# A minibinder for a putative metal-chelating protein from Marinilabiliaceae

A phenylalanine stood out from one of the target's helices, a broad aromatic ring with asparagines and a threonine for neighbours. It belonged to a putative zinc- or iron-chelating domain-containing protein from Marinilabiliaceae, and our starting binder was a 64-residue miniprotein that laid two helices across that surface.

The target sequence, possibly one domain of the protein: MKEHIKKVTKHVLDNQSAIDSALKMFPSCCKIGCAYCCIQPIEIVNIEELLISEFIRSKMSKENYAKVRLNIANWAEYFNDNYDDTGLMEVVNREFRELIDKDRIACPFLIENKCSIYPVRPLACRAHIMFDSPDLCRMDGLREAPPEVKNLRNFVFTNLTSIRDTTLRYLPVELELPRIFKPHRIRKLS

The starting binder: MFTKDQRKKLLYVIMEVMEELFEQFVKYFPDDDDDDGDGDDFRRRLSRMWRIAEQKLKELIKLL

In silico complex, binder last:
Amino acid sequence: MKEHIKKVTKHVLDNQSAIDSALKMFPSCCKIGCAYCCIQPIEIVNIEELLISEFIRSKMSKENYAKVRLNIANWAEYFNDNYDDTGLMEVVNREFRELIDKDRIACPFLIENKCSIYPVRPLACRAHIMFDSPDLCRMDGLREAPPEVKNLRNFVFTNLTSIRDTTLRYLPVELELPRIFKPHRIRKLS
Amino acid sequence: MFTKDQRKKLLYVIMEVMEELFEQFVKYFPDDDDDDGDGDDFRRRLSRMWRIAEQKLKELIKLL
Repeated sequence: MKEHIKKVTKHVLDNQSAIDSALKMFPSCCKIGCAYCCIQPIEIVNIEELLISEFIRSKMSKENYAKVRLNIANWAEYFNDNYDDTGLMEVVNREFRELIDKDRIACPFLIENKCSIYPVRPLACRAHIMFDSPDLCRMDGLREAPPEVKNLRNFVFTNLTSIRDTTLRYLPVELELPRIFKPHRIRKLS
Repeated sequence: MFTKDQRKKLLYVIMEVMEELFEQFVKYFPDDDDDDGDGDDFRRRLSRMWRIAEQKLKELIKLL
């Protein structure tokens, strides 16, 4: 069990690094401070929870921690009030994504237009790279990455979720962060 | 603005990265028969997923 988790964690880190290294070779419009796509729920693998939790514990400022804690509570409340649980939880449906965009419900880690967990940002965020104008992201926050980048993302996620005890989760849902608020009502995720 | 040549280079870099990541994946998680007894099925699924992803990239290359 413990040895298995170490192997999966190493593999996740290697995938994160490989994606970044490959995509940084090309000129993109994406840079820190651009957050138009940070208005949508983000799929992560459960191992990424451990990476994010450790970063929050060891690196995040008290000020950002307080803001993230409030943002997660608000996000969880919004999710519980608006998500129809008749569908599969591992797939956040298009209708909910459109509600988030309409209501401008940003990722809880977005603080003053910057990702507060940028060094440990998930695979999905690393693989969401655009090579044209950020204005297109401003006009459509739900637009997809180019097909070749999306294919890389899907390949990585498919491989990772085929590994024993590796599952998809939604950021910030079910993070084992030092429970930033009382246990939230998102019980239908499993 | 992303040129046609830059996009083609991106496709080949992505294919190379996917191939490298797949080889690492197989190395880290070899066909181990004492997990739950279906190690052959696991490896076959991985090989199929790789072939599907590779085929999608080859199709994108033809469109360029």

None of what follows was measured: every complex was a predicted structure, and every effect on binding was judged by computation from its interface.

That ring was the target's Phe155, and the binder's Met18, Phe22, Trp50 and Ala53 gathered around it. The binder's first helix ran from the target's Phe26 and Phe131 to its His11, while the second followed the target from Ser162 back to Pro147. At each step, a script made one or two replacements in the best design so far, which I will call the incumbent.

## The first helix, facing the target's Ala22 and Phe26

We began with V17P, and computed binding went down sharply. The binder's Val17, in the middle of the first helix, had only grazed the target's Ala18, Ala22 and Leu152. With proline there, the binder could not be placed on the target with any certainty. Proline lacks the backbone NH that a helix needs for hydrogen bonding, so the likely casualty was the helix itself. The starting design remained the incumbent.

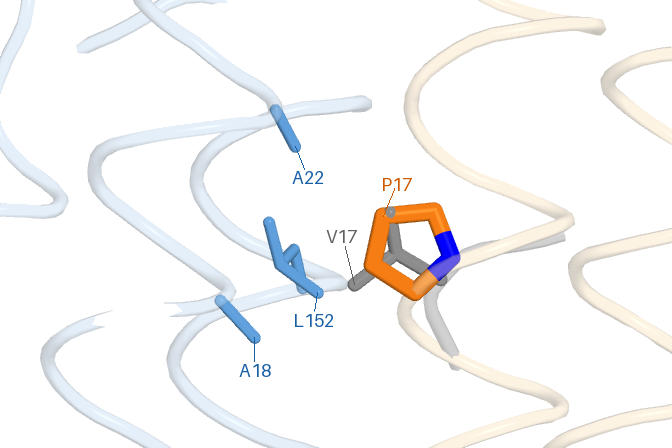
V17P beside the target's Ala18, Ala22 and Leu152, with the old side chain in gray, the new one in orange and target residues in blue. The close-ups each come from a single predicted structure, whose polar contacts are dashed; the text counts only contacts that most of the models share.

Next came L10H, which scored level with the incumbent. The binder's Leu10 had rested against the target's Phe26, Phe131 and Glu148. Histidine held on to both aromatic rings but let go of Glu148, and elsewhere the binder's Ile14 lost the target's Val149, and its Tyr28 a hydrogen bond to the target's Lys10. A flat, largely uncharged ring could apparently stand in for leucine, but it was not adopted.

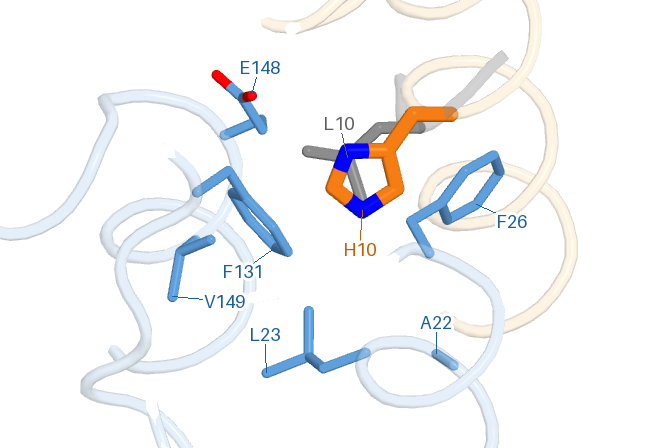
L10H among target residues including Phe26, Phe131 and Glu148.

For L10F+V17T, the predicted effect was neutral. Phenylalanine kept the leucine's partners and reached the target's Leu23 and Val149 too, while threonine settled closer to Ala18, Ala22 and Leu152. Against that, the binder's Arg7 lost its packing with Glu148, Ile14 lost Val149, and Ala53 lost a backbone hydrogen bond to the target's Asn151. Gains and losses may have cancelled, and we kept neither replacement.

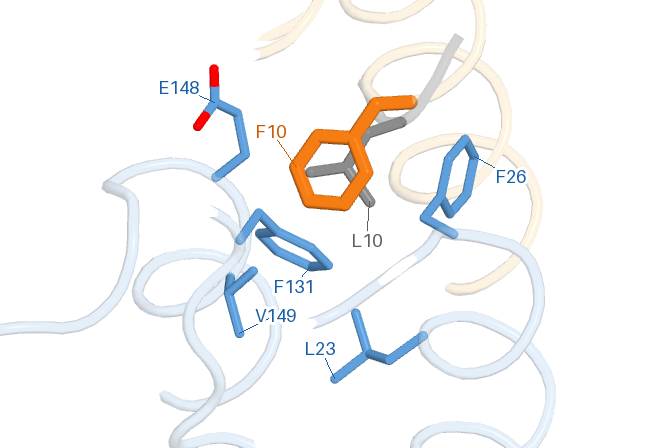
L10F with the target's Leu23, Phe26, Phe131, Glu148 and Val149.

## The second helix, along the target's Pro147 to Asn159

Q24I+L60M left computed binding about where it was. On the first helix, isoleucine leaned on the target's His11, which Gln24 had only brushed. Near the end of the second, methionine kept Leu60's contact with the target's Pro147 but not with Glu148, and the binder's Ala53 slipped off Phe155. The incumbent stood.

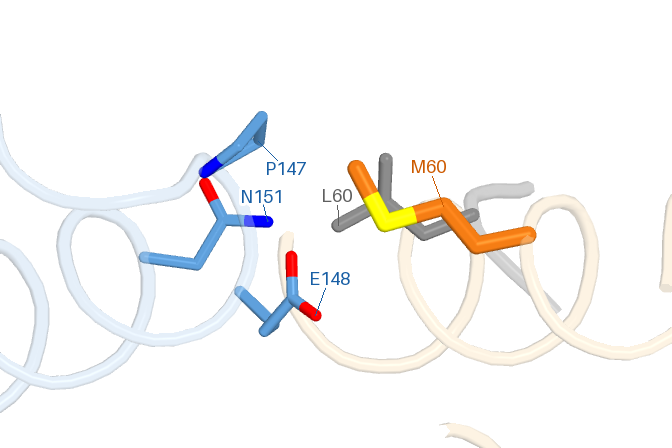
L60M near the target's Pro147, Glu148 and Asn151.

With A53H, the predicted effect was positive. The binder's Ala53, in the second helix, had offered a methyl group to Phe155 and a backbone hydrogen bond to Asn151. Histidine kept that bond, added hydrogen bonds to the side chain and backbone of Asn151, and lay against Asn151, Asn154 and Phe155. Alanine had probably left room that a polar ring could fill, suiting both amide and aromatic neighbours. This became the incumbent.

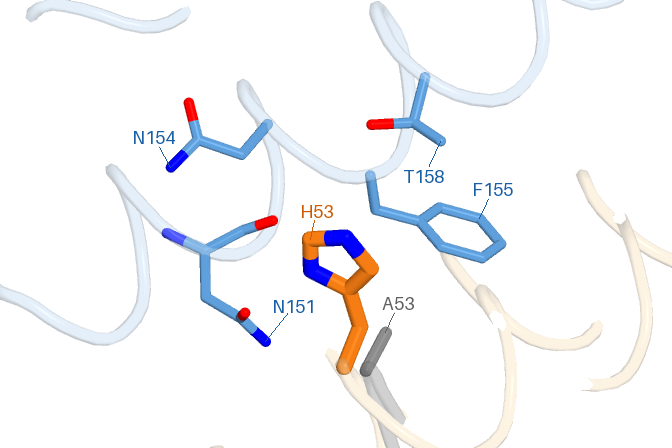
A53H beside the target's Asn151, Asn154, Phe155 and Thr158.

Then came M49N, which was expected to enhance affinity by a large margin. One helical turn from His53, the binder's Met49 had simply leaned on the target's Thr158. Asparagine touched both Thr158 and Phe155, and hydrogen-bonded to the backbone of Phe155 and to the target's Asn159. A short amide, able to donate and accept, seemed to fit these polar groups better than a long, greasy chain.

The surroundings shifted too. The binder's Arg45 found the backbone of the target's Ser162 and its Phe25 reached the target's Leu160, while His53 gave up its new hydrogen bonds to Asn151, and Tyr28 its bond to the target's Asp14. We carried Asn49 forward alongside His53.

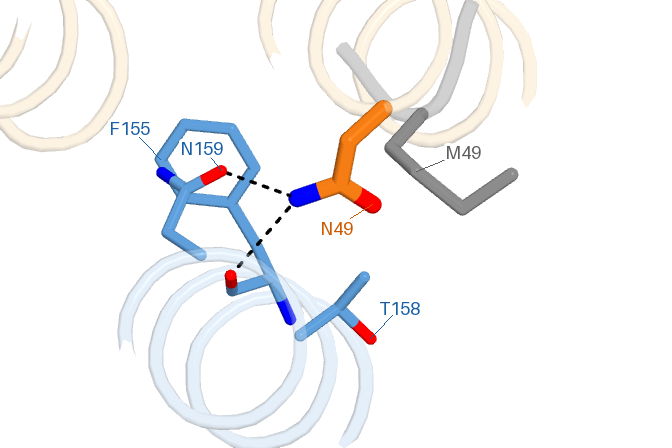
M49N with the target's Phe155, Thr158 and Asn159.

## Along the first helix, between the target's His11 and Glu148

Q24L scored neither above nor below the new incumbent. Like the glutamine before it, leucine at binder position 24 only skimmed the target's His11 and Asp14. Tyr28 recovered its bond to Asp14, but Arg45 lost its bond to Ser162, and the binder's Asp33 lost a salt bridge to the target's Lys7. Position 24 looked peripheral, and glutamine stayed.

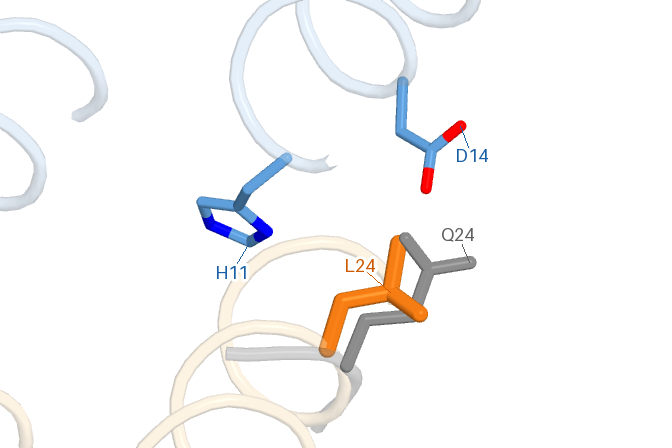
L24 from the Q24L replacement, next to the target's His11 and Asp14.

L10D underperformed badly in silico. Of Leu10's partners, aspartate retained only Phe26, losing Phe131 and Glu148. The binder's Lys9 and Val13 also came away from Phe26, and Ile14 traded Val149 for it. Since histidine and phenylalanine had been tolerated here, the trouble was probably a small, negatively charged group set among aromatic rings and near a glutamate. We kept leucine.

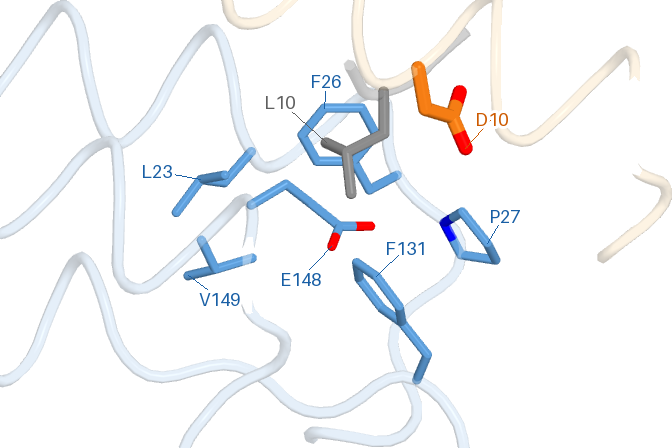
L10D among target residues including Phe26, Phe131 and Glu148.

Under I14H, computed binding went down steeply. A turn beyond Leu10, the binder's Ile14 had nestled against the target's Glu148, Val149 and Leu152. Histidine hydrogen-bonded to the backbones of Glu148 and Leu152 and touched Asn151 and Leu152, but left Val149, while the binder's Leu57 lost Glu148. Some other contacts formed as well, so notice that new hydrogen bonds guaranteed nothing. I would infer that a branched hydrocarbon suited this largely nonpolar spot better than a polar ring. Isoleucine stayed.

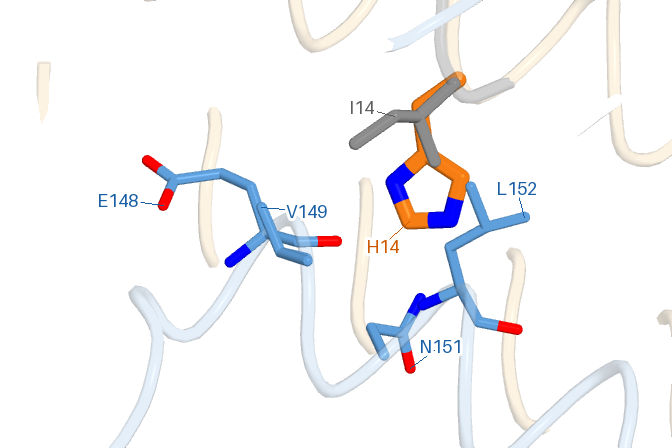
I14H with the target's Glu148, Val149, Asn151 and Leu152.

## The edges, at the target's Phe131, His11 and Pro147

F2L+F25I outperformed the incumbent in silico. In the binder's opening loop, Phe2 had by now been touching Phe26 and Phe131; leucine touched Pro27 and Phe131, and the binder's Met1 formed a backbone-to-backbone hydrogen bond with Phe131. Late in the first helix, isoleucine kept Phe25's contacts with the target's His11, Asn159 and Ile163, dropping Leu160. Arg7's packing with Glu148 and Asp33's salt bridge were lost.

Smaller aliphatic side chains may have let the binder seat itself better, but because they arrived together, neither could take the credit. Both went into the new incumbent.

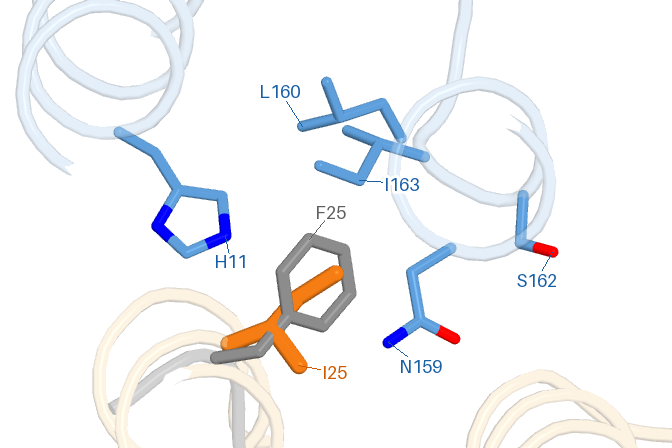
F25I among the target's His11, Asn159, Leu160, Ser162 and Ile163.

M18Q+Y28E was expected to leave affinity essentially unchanged. At binder position 18, glutamine kept methionine's contact with Phe155, added Leu152 and hydrogen-bonded to Asn151. At the end of the first helix, Tyr28 had lain against His11 and was again bonded to Asp14. Glutamate kept the backbone bond to Lys7 and hydrogen-bonded to His11, but brought its negative charge close to Asp14. The binder's Asn49 also lost its packing with Phe155, and its Lys56 lost Asn151. The pair was set aside.

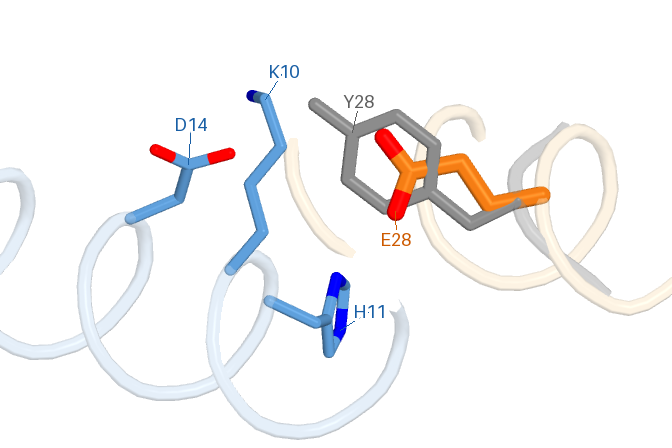
Y28E near the target's Lys10, His11 and Asp14.

The predicted effect of K9E+L60M was negligible. Glutamate at binder position 9 lay against Phe26 just as lysine had, suggesting that the side chain's hydrocarbon stem mattered more than its charge. Methionine this time matched leucine's contacts with both Pro147 and Glu148. Arg7 regained Glu148 as Leu57 lost it, and the incumbent held.

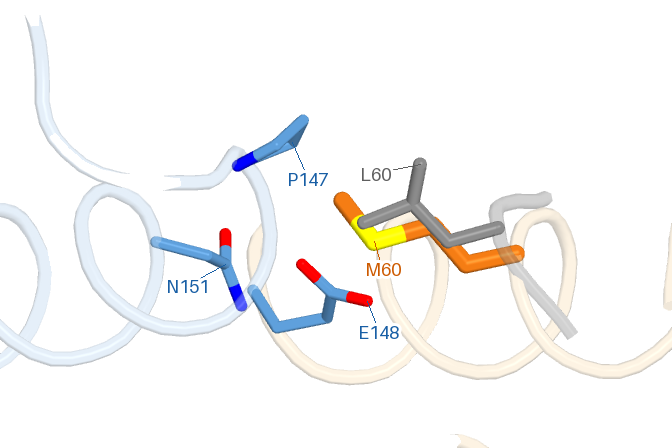
L60M alongside the target's Pro147, Glu148 and Asn151.

Y28E on its own scored on a par with the incumbent. Glutamate again exchanged tyrosine's interactions for a hydrogen bond to His11 and an awkward closeness to Asp14, while the binder's Gln24 moved against His11 and bonded to Asp14. Those gains may have offset the repulsion. We retained tyrosine.

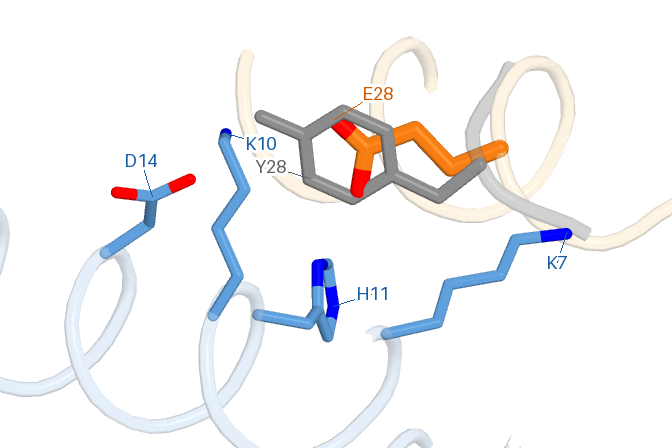
Y28E with the target's Lys7, Lys10, His11 and Asp14.

With L57V, computed binding hardly moved. The binder's Leu57, in the second helix, had rested on Glu148 and Asn151. The shorter valine only just reached Asn151, and Asn49 lost its packing with Phe155. The contacts alone did not explain why this cost so little. Leucine stayed.

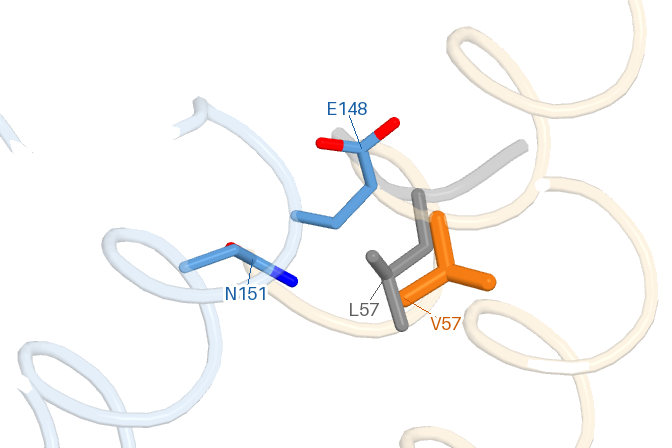
L57V beside the target's Glu148 and Asn151.

Q6H made no appreciable difference in silico. Early in the binder's first helix, Gln6 had sat at the fringe of the target's Phe26 and Pro27. Histidine made firmer contact with Pro27, but that was perhaps too peripheral to matter, and it was not taken up.

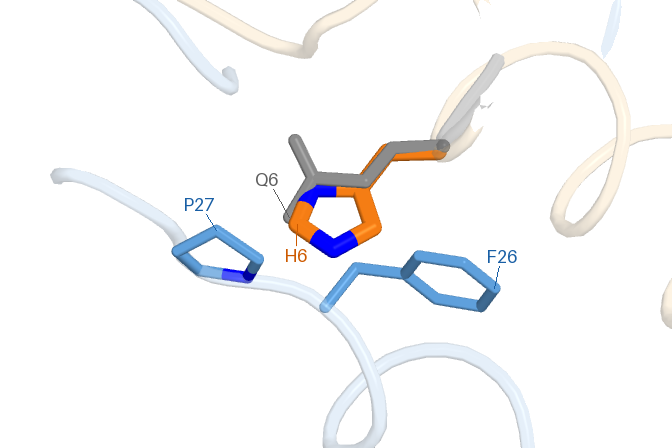
Q6H near the target's Phe26 and Pro27.

## The interface as a whole

The best design was therefore F2L+F25I+M49N+A53H. It scored far above the starting binder, and its interface was predicted with confidence.

Its sequence: MLTKDQRKKLLYVIMEVMEELFEQIVKYFPDDDDDDGDGDDFRRRLSRNWRIHEQKLKELIKLL

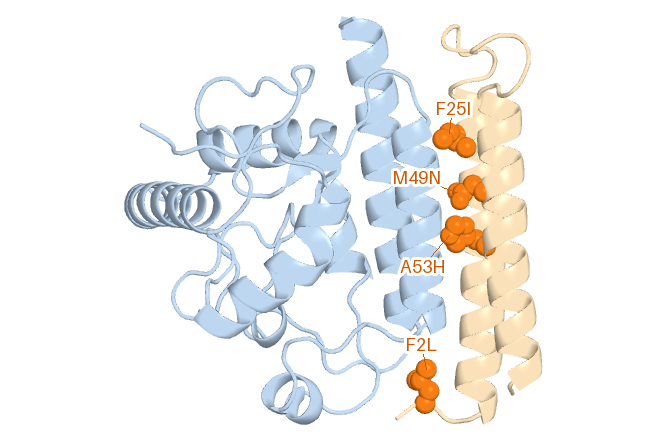
The whole final complex, with the target in pale blue, the binder in pale orange and side chains that differ from the start as orange spheres.

So what did this target want? Around its Phe155, the predictions favored polar side chains that could also fit snugly: asparagine at binder position 49, bonding to Asn159 and the Phe155 backbone, and histidine at 53, against Asn151, Asn154 and Phe155.

Along the first helix, they favored a sizeable uncharged residue at 10, facing the target's Phe26 and Phe131, and a branched hydrophobe at 14, against Val149 and Leu152. Leucine at 2 and isoleucine at 25 were favored as a pair. Binder positions 6, 9, 18, 24, 28, 57 and 60 tolerated the alternatives tried, some only tested in pairs, with no predicted gain.

The things to avoid, on this computed evidence, were proline within the helix at 17, a negative charge at 10, and a polar ring at 14, even one that brought new hydrogen bonds.